# Mutations in a minibinder against a Bacteroidales deaminase-reductase domain protein

The target is a bacterial bifunctional deaminase-reductase C-terminal domain-containing protein from Bacteroidales.

Target sequence: MGFMLFSDKGMARIRIVMAITLDGFLPKQEEKFMQWLMEEPRKGFPYWKEKASFQINELYGIIDLSDMIRRFSADCICQTIIHDKNSADYADGLFQYNLVDEMVLYTLPISYGKGFSLMDSIGKHHWQLRSFKLYPNGISRLVYEKRRM

Starting minibinder sequence: NKKKKAKELAANYKEMIRSQKKRLRKLKRQLANGGKADDEDDEDAVDLSPAELRVKIADAIEELGYLYERLEFNQAVAAQ

Computed backbone of the complex, before any changes:
């Protein structure tokens, strides 16, 4: 009976929130769809900022982050929002080390043909769709959880 | 630079502490409400037993202690 005090705590989950073009590129800040996502309090990025427990960024290296998340329960969400190349690079590290538990994907109804690819970072994993929303402006929001198989 | 990183980390830990205190208040409110969730905008909110809530509250307090230790450490580094 040496451990009765914490048997089901788990550890904090890591969430990535991002917008992409139909063909998987980082949308430009001047896109009206990106402005909508940044400003919309209930449907866009502000909603996720409010729900997350902690925001994480390059200040937290992989080892430091791994140590930190073990101190928190699975109710706690550590989150980063991809809005530029630097945050994309940080998120790439999280994907590369297989640390991402949840992905919120906003698909904008535009395609660039070329650009800064966000899809190369995700890697080969199986994901389970938890929720889907379609907005009148043509943006869809998908929430994926990493499938543990 | 080491001092600059520590200042940024300290600011970040202060924000994490604020967030965790908010979570602790919500848990205590839910316990006072017999375990019923009271956040209508949170699609993930669920009712919990008083026993489950007491465990989550204890965990949150322990987590706050860790955050204060990290804050104090980084404030000390920033002051060097």
């Amino acid at each position: 009976m040496g451990f009765m005090l914490f048997s089901d705590k788990g550890m904090a989950r890591i969430r990535i929130v991002m917008a992409i073009t139909l063909d998987g590129f980082l949308p430009k800040q001047e896109e009206k769809f990106m402005q909508w996502l940044m400003e919309e309090p209930r449907k866009g990025f502000p909603y996720w900022k409010e729900k997350a427990s902690f925001q994480i960024n390059e200040l937290y290296g992989i080892i430091d982050l791994s140590d930190m998340i073990r101190r928190f329960s699975a109710d706690c969400i550590c989150q980063t929002i991809i809005h530029d190349k630097n945050s994309a690079d940080y998120a790439d590290g999280l994907f590369q080390y297989n640390l991402v538990d949840e992905m919120v994907l906003y698909t904008l109804p535009i395609s660039y043909g070329k650009g800064f690819s966000l899809m190369d970072s995700i890697g080969k994993h199986h994901w389970q769709l938890r929720s889907f929303k379609l907005y009148p402006n043509g943006i869809s929001r998908l929430v994926y959880e990493k499938r543990r198989m | 630079n080491k001092k600059k990183k520590a200042k940024e980390l300290a600011a970040n830990y202060k924000e994490m502490i604020r967030s965790q205190k908010k979570r602790l208040r919500k848990l205590k409110r839910q316990l006072a409400n017999g375990g019923k969730a009271d956040d209508e905008d949170d699609e993930d909110a669920v009712d919990l037993s008083p026993a489950e809530l007491r465990v989550k509250i204890a965990d949150a307090i322990e987590e706050l202690g860790y955050l204060y230790e990290r804050l104090e450490f980084n404030q000390a580094v920033a002051a060097q």

Every structure and outcome here is computed by a structure prediction model, and none is measured in the laboratory.

## Design 1: K22Y, K56L and E63T

Each mutation removes a charge. Binder K22, on helix 1, forms a salt bridge with target E50, and K56, on helix 2, with target D75. Binder E63, also on helix 2, pairs with the target's K9, rests on its F72 and hydrogen-bonds to its S73 backbone.

The design scores below the starting sequence, which remains the current lead. Binder T63 keeps the backbone bond and touches target F54 and F72, but the salt bridges are gone. Their loss may explain the decline, though no single mutation can be blamed.

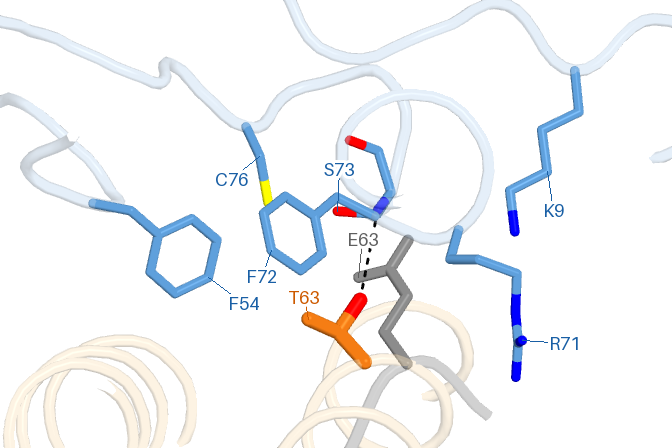
E63T near target K9, F54, R71, F72, S73 and C76, with the old side chain gray, the new one orange and target residues blue. Each close-up shows one of several predicted models, with close polar atoms joined by dashes; the text goes by what most predictions agree on, which may be fewer bonds.

## Design 2: L9E, S19E and D44Q

On helix 1, binder L9 lies against target L59 and Y60, and binder S19 hydrogen-bonds to the target's S53 backbone. In the binder's loop, D44 pairs with target R130.

Predicted affinity falls sharply. The binder cannot be placed reliably, so its new contacts are unknown. A charge pressed against a hydrophobic surface at position 9 is one plausible cause.

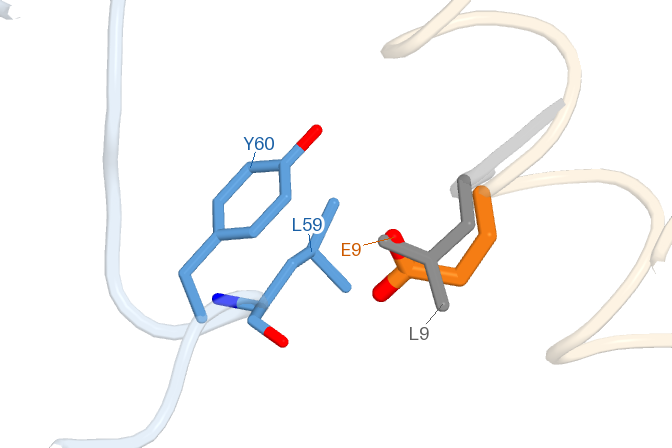
L9E overlaid on the earlier pose, beside target L59 and Y60.

## Design 3: E8R, N12S and V55T

Binder E8 and N12, on helix 1, touch target L59 and Y60, respectively. V55, on helix 2, has no lasting contact with the target.

This design scores above the start and becomes the current lead, carrying all three mutations forward. Binder R8 still touches target L59 and adds a salt bridge to target E58, while binder S12 both contacts and hydrogen-bonds to target Y60. T55 makes no steady contact. The new polar interactions are the likely benefit, although neither is tested alone here.

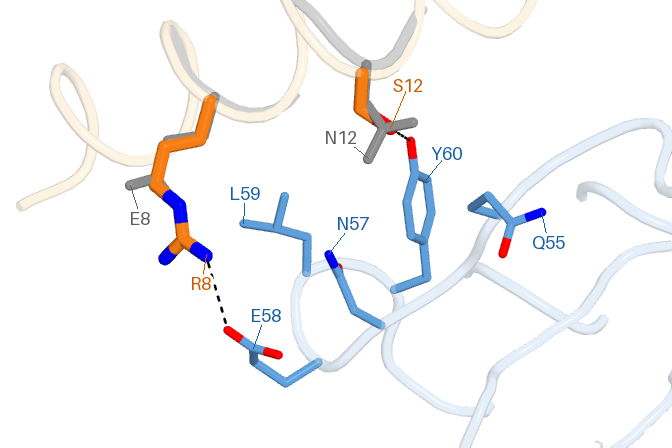
N12S and E8R with target Q55, N57, E58, L59 and Y60.

## Design 4: M16R

Binder M16, midway along helix 1, nestles among target F54, Y60 and M68.

With arginine there, the design scores far below the current lead. R16 turns toward target Q55 and the backbone of target K49 and A52. The binder shifts, and its S12 and S19 lose their hydrogen bonds. The hydrophobic patch probably cannot accommodate a charge.

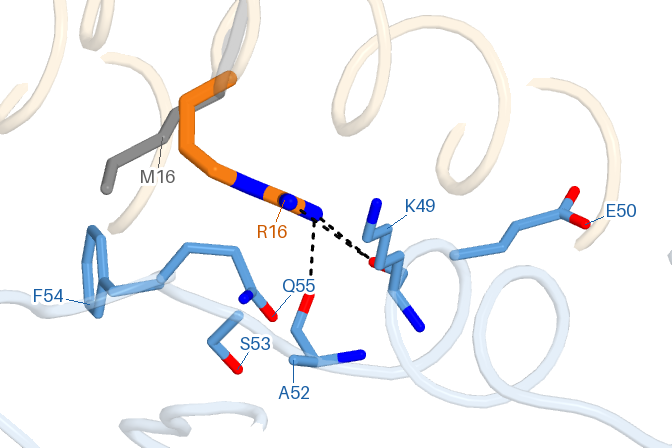
M16R with target K49, E50, A52, S53, F54 and Q55, the old binder overlaid on the new pose.

## Design 5: S19L, D42E and D44S

Binder S19 bonds to the target's S53 backbone, and in the current lead the loop residues D42 and D44 both pair with target K51.

Predicted affinity is essentially unchanged, and the mutations are not kept. Binder L19 leans on target E50 and S53, both loop salt bridges vanish, and binder R18 gains one with target E50. Either gains offset losses, or the original contacts matter little.

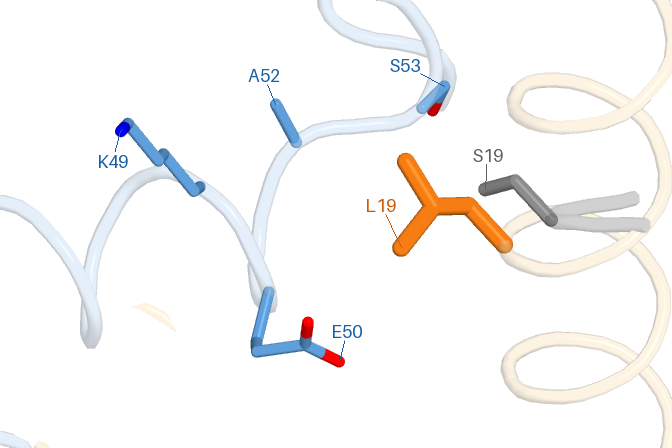
S19L beside target K49, E50, A52 and S53.

## Design 6: E43D

Binder E43, in the loop, only grazes target Y47, K133 and R141.

The design scores about level with the current lead, which stays in place. The shorter D43 has no persistent contact, suggesting that the glutamate contributes little.

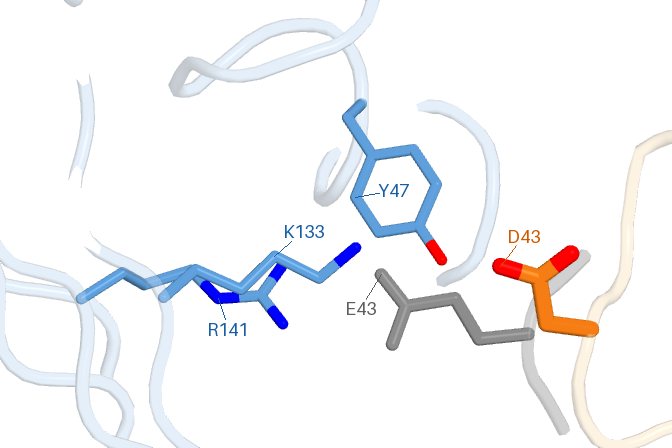
E43D with target Y47, K133 and R141.

## Design 7: M16F

An aromatic ring replaces the flexible binder methionine that contacts target F54, Y60 and M68.

Predicted affinity rises, and M16F joins the current lead. F16 retains those neighbors and also reaches target Q55. As the only mutation, it earns the credit, probably because a larger, more rigid hydrophobic group fits this aromatic patch more closely.

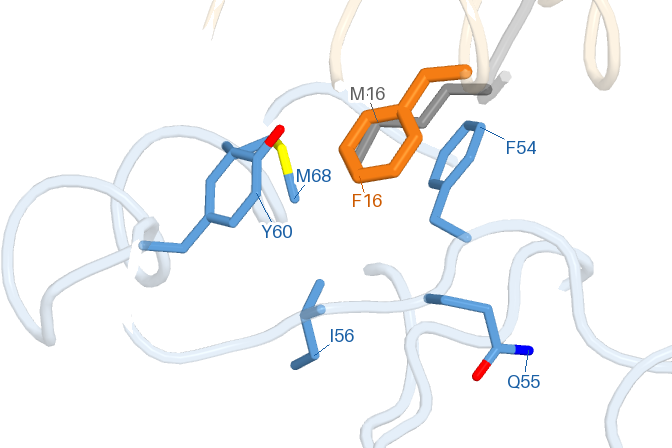
M16F among target F54, Q55, I56, Y60 and M68.

## Design 8: L9I, S12Y and Y66W

Binder L9 contacts target L59 and Y60, and binder S12 bonds to that same tyrosine. On helix 2, Y66 lies across target M68, R71 and F72.

The combination scores far below the current lead. Binder W66 keeps the same partners, but I9 hardly reaches target L59. Binder Y12 hydrogen-bonds to target N57 instead of Y60, and binder Y13 loses its contact with Y60. The contacts point to disruption on helix 1, without clearing Y66W.

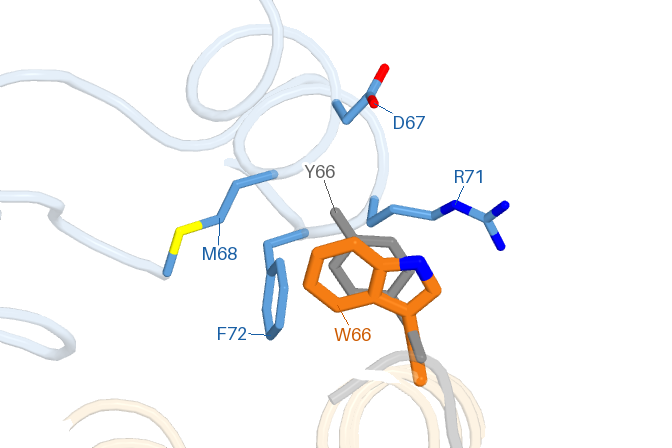
Y66W against target D67, M68, R71 and F72.

## Design 9: S12Q

This mutation lengthens the small binder residue that touches and hydrogen-bonds to target Y60.

Predicted affinity falls. Q12 still touches the tyrosine but bonds to the target's Q55 backbone instead. Binder Y13 and Y66 lose contact with target Y60 and M68, respectively, so the extra length may keep other side chains from settling.

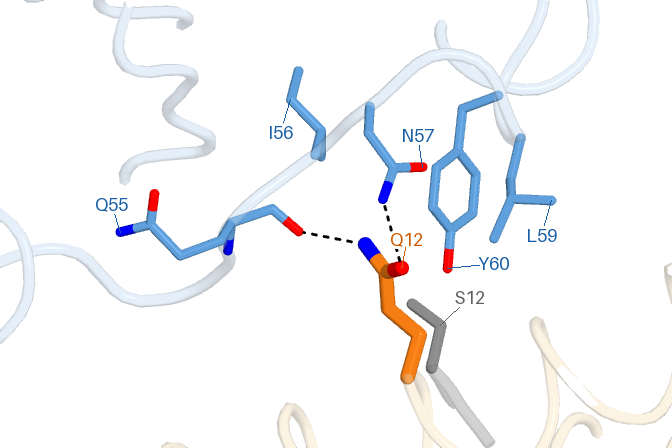
S12Q with target Q55, I56, N57, L59 and Y60.

## Design 10: Y13L, R23N and L67F

On helix 1, binder Y13 touches target Y60 and binder R23 pairs with target D75. L67, on helix 2, sits against target F54 and F72.

The result is a large fall in predicted affinity. Binder F67 keeps its neighbors, but L13 only brushes target Y60 and N23 has no steady partner. Helix 2 also loses touch with target K9. Poorer packing and lost salt bridges could both contribute.

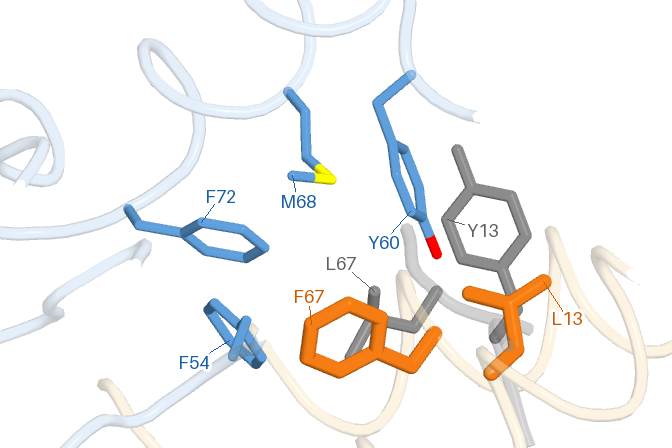
L67F and Y13L with target F54, Y60, M68 and F72.

## Design 11: E63W

Binder E63 engages the target through a salt bridge to K9, packing with F72 and a hydrogen bond to the S73 backbone.

The tryptophan variant scores far below the current lead. W63 lies against target F72 and C76 but makes neither polar interaction, and binder F16 loses target M68. Added bulk seems a poor substitute for polar contacts here.

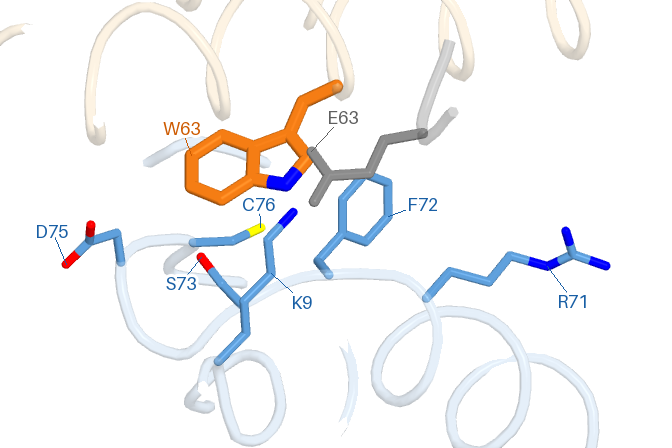
E63W near target K9, R71, F72, S73, D75 and C76.

## Design 12: K56S

Binder K56, on helix 2, forms a salt bridge with target D75.

Serine lowers predicted affinity. Short and neutral, it scarcely reaches the aspartate. New salt bridges from binder D41 and E43 to target R42 and K133 do not compensate, which suggests that the lysine's pairing matters, consistent with design 1.

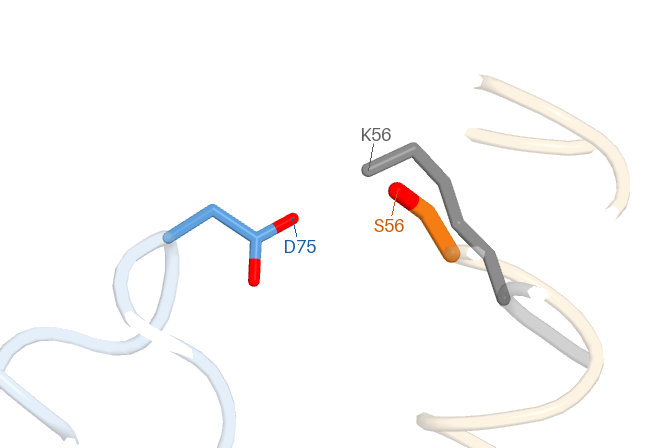
K56S opposite target D75.

## Design 13: K5S, R8Q, S12F and F16M

All four positions lie on helix 1. Binder K5 grazes target L59, R8 pairs with target E58, S12 bonds to target Y60, and F16 occupies the patch around target F54.

Predicted affinity falls steeply. Binder S5 makes no steady contact, Q8 loses the salt bridge, F12 touches target I56 and Y60 without a hydrogen bond, and M16 gives up target Q55. Undoing the earlier gains probably outweighs the contacts added nearby.

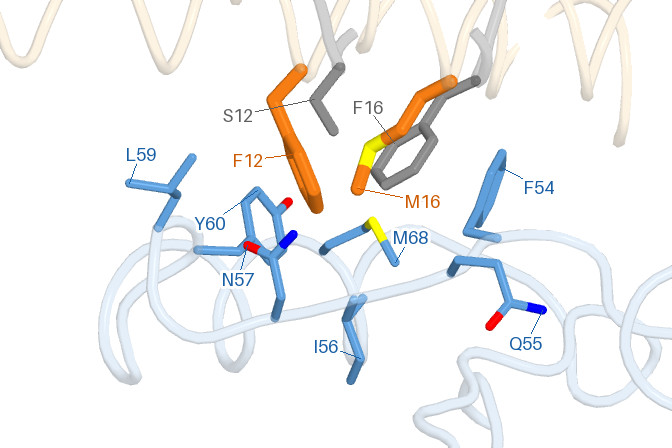
F16M and S12F with target F54, Q55, I56, N57, L59, Y60 and M68.

## Design 14: R8E, S12Q, Y13F and F16M

Binder R8, paired with target E58, and F16, in the hydrophobic patch, revert to their starting identities. Binder S12 and Y13 both contact target Y60.

This design scores far below the current lead. Binder E8 lacks the salt bridge, M16 loses target Q55, and F13 only skims target Y60, although Q12 does hydrogen-bond to it. Designs 7 and 9 implicate F16M and S12Q, leaving the effect of Y13F unresolved.

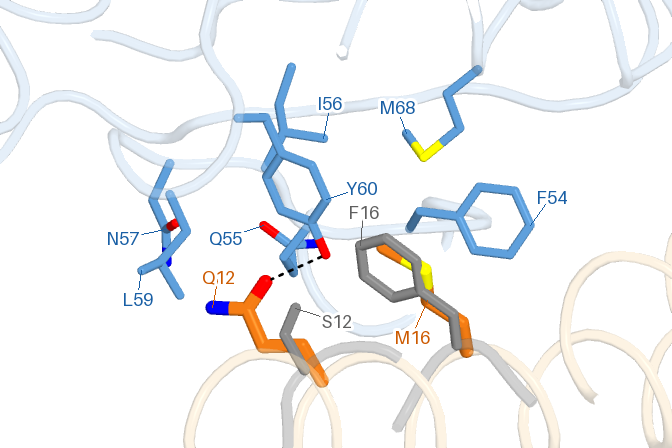
F16M and S12Q with target F54, Q55, I56, N57, L59, Y60 and M68.

## Design 15: Y13F, D39P, D59Q and R70Q

Binder Y13 rests on target Y60, and D59, on helix 2, on target K9. Binder D39 in the loop and R70 on helix 2 have no regular target partner.

Predicted affinity rises, and all four mutations enter the current lead. F13 now contacts target M68 as well as Y60, and binder Q20 reaches target F54. Binder Q59 grazes target S73, P39 and Q70 remain uninvolved, and E63 loses its salt bridge to target K9. Better hydrophobic packing by F13 is a plausible cause, but the other mutations could act indirectly.

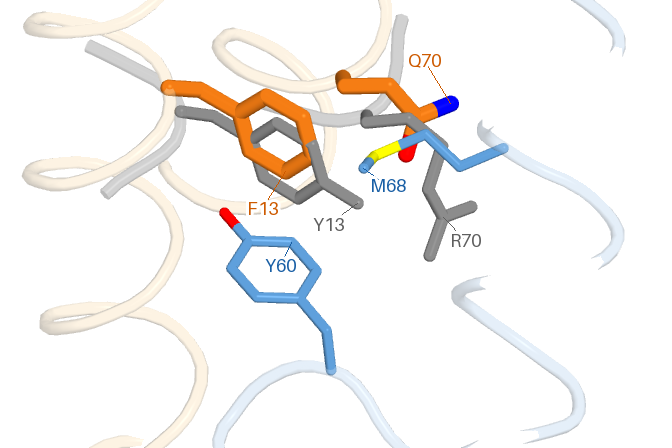
Y13F and R70Q, shown with target Y60 and M68.

## Design 16: K5I, R8E, F16W and E63R

Binder K5 brushes target L59, R8 pairs with target E58, and F16 sits in the hydrophobic patch. Binder E63 touches the target's F72 and bonds to its S73 backbone.

Together, these mutations score far below the current lead, and the binder moves on the target. W16 adds target I56 and a bond to the target's Q55 backbone, and R63 pairs with target D75. However, I5 makes no steady contact, E8 lacks the salt bridge, and binder positions 19 and 63 lose their backbone bonds. The larger side chains may gain contacts at the expense of the overall fit.

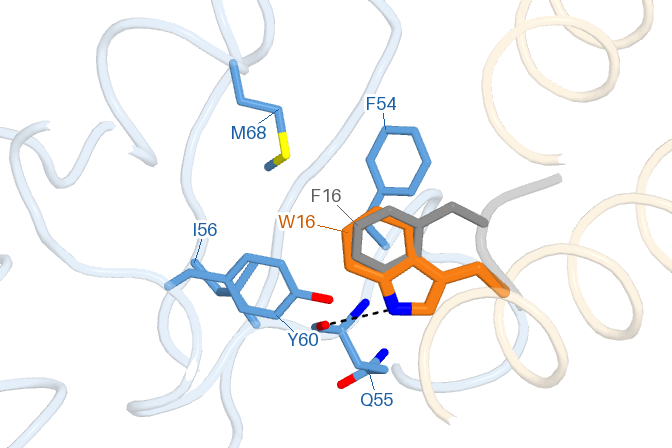
F16W among target F54, Q55, I56, Y60 and M68.

## Design 17: S12P, Q59E and E63W

Binder S12 bonds to target Y60, while binder Q59 grazes target S73 and E63 bonds to that serine's backbone.

Predicted affinity falls a long way, and no dependable binding arrangement emerges, so contacts cannot explain the result. E63W is already costly alone in design 11, and proline probably distorts helix 1.

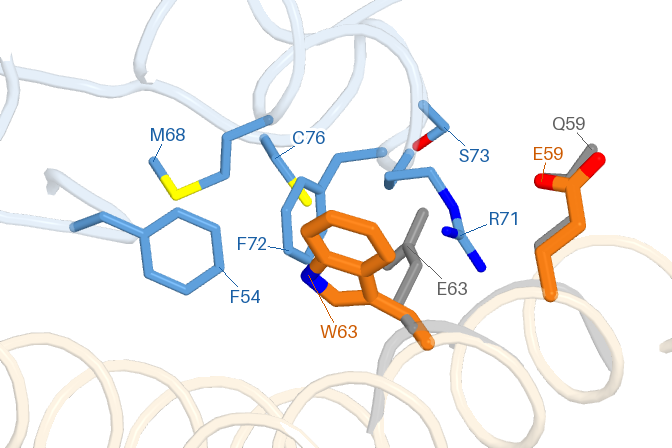
E63W and Q59E overlaid on the earlier pose, with target F54, M68, R71, F72, S73 and C76.

## Design 18: Y66E

The ring of binder Y66 spans target M68, R71 and F72.

Glutamate scores below tyrosine here. E66 forms a salt bridge with target R71 and still touches F72, but no longer reaches target M68. The charge pair apparently does not replace the ring's broad packing surface.

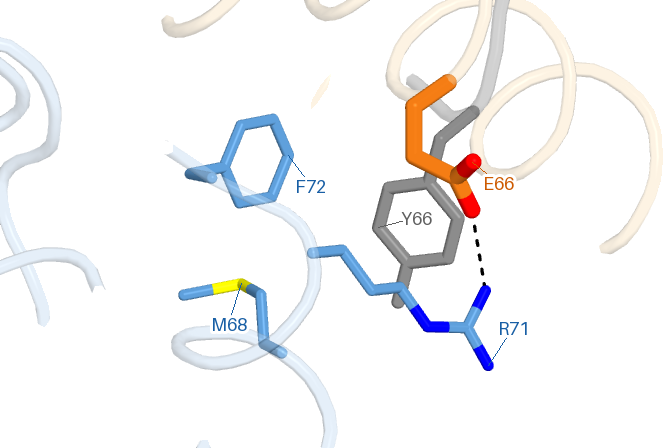
Y66E beside target M68, R71 and F72.

## The final design and what the predictions favor

Design 15 is the best overall. It carries E8R, N12S, Y13F, M16F, D39P, V55T, D59Q and R70Q, scores far above the start, and has a confidently predicted interface.

Final sequence: NKKKKAKRLAASFKEFIRSQKKRLRKLKRQLANGGKADPEDDEDAVDLSPAELRTKIAQAIEELGYLYEQLEFNQAVAAQ

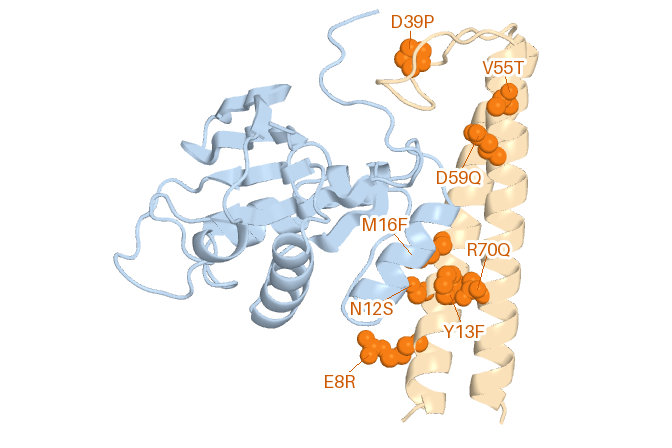
The final complex, with the target pale blue, the binder pale orange and side chains that differ from the start as orange spheres.

The predictions favor a hydrophobic binder face over target F54, Y60, M68 and F72. Binder position 16 gives the clearest evidence, with phenylalanine above methionine and arginine far below. Position 66 prefers tyrosine to glutamate. Binder L9, F13 and L67 complete this face, although their mutations are never tested alone.

Around that core, the predictions favor well-placed polar groups: a small serine at binder position 12 for target Y60, lysine at 56 for target D75, and glutamate at 63 for the target's S73 backbone. Positive residues at binder positions 8, 22 and 23 complement target E58, E50 and D75, respectively, with support only from combined mutations. The changes tried at binder loop positions 42 to 44 show no clear benefit.

For predicted affinity, the changes to avoid are charges in the hydrophobic core, bulky residues at binder positions 12 and 63, loss of the positive charge at 56 and, probably, proline within helix 1.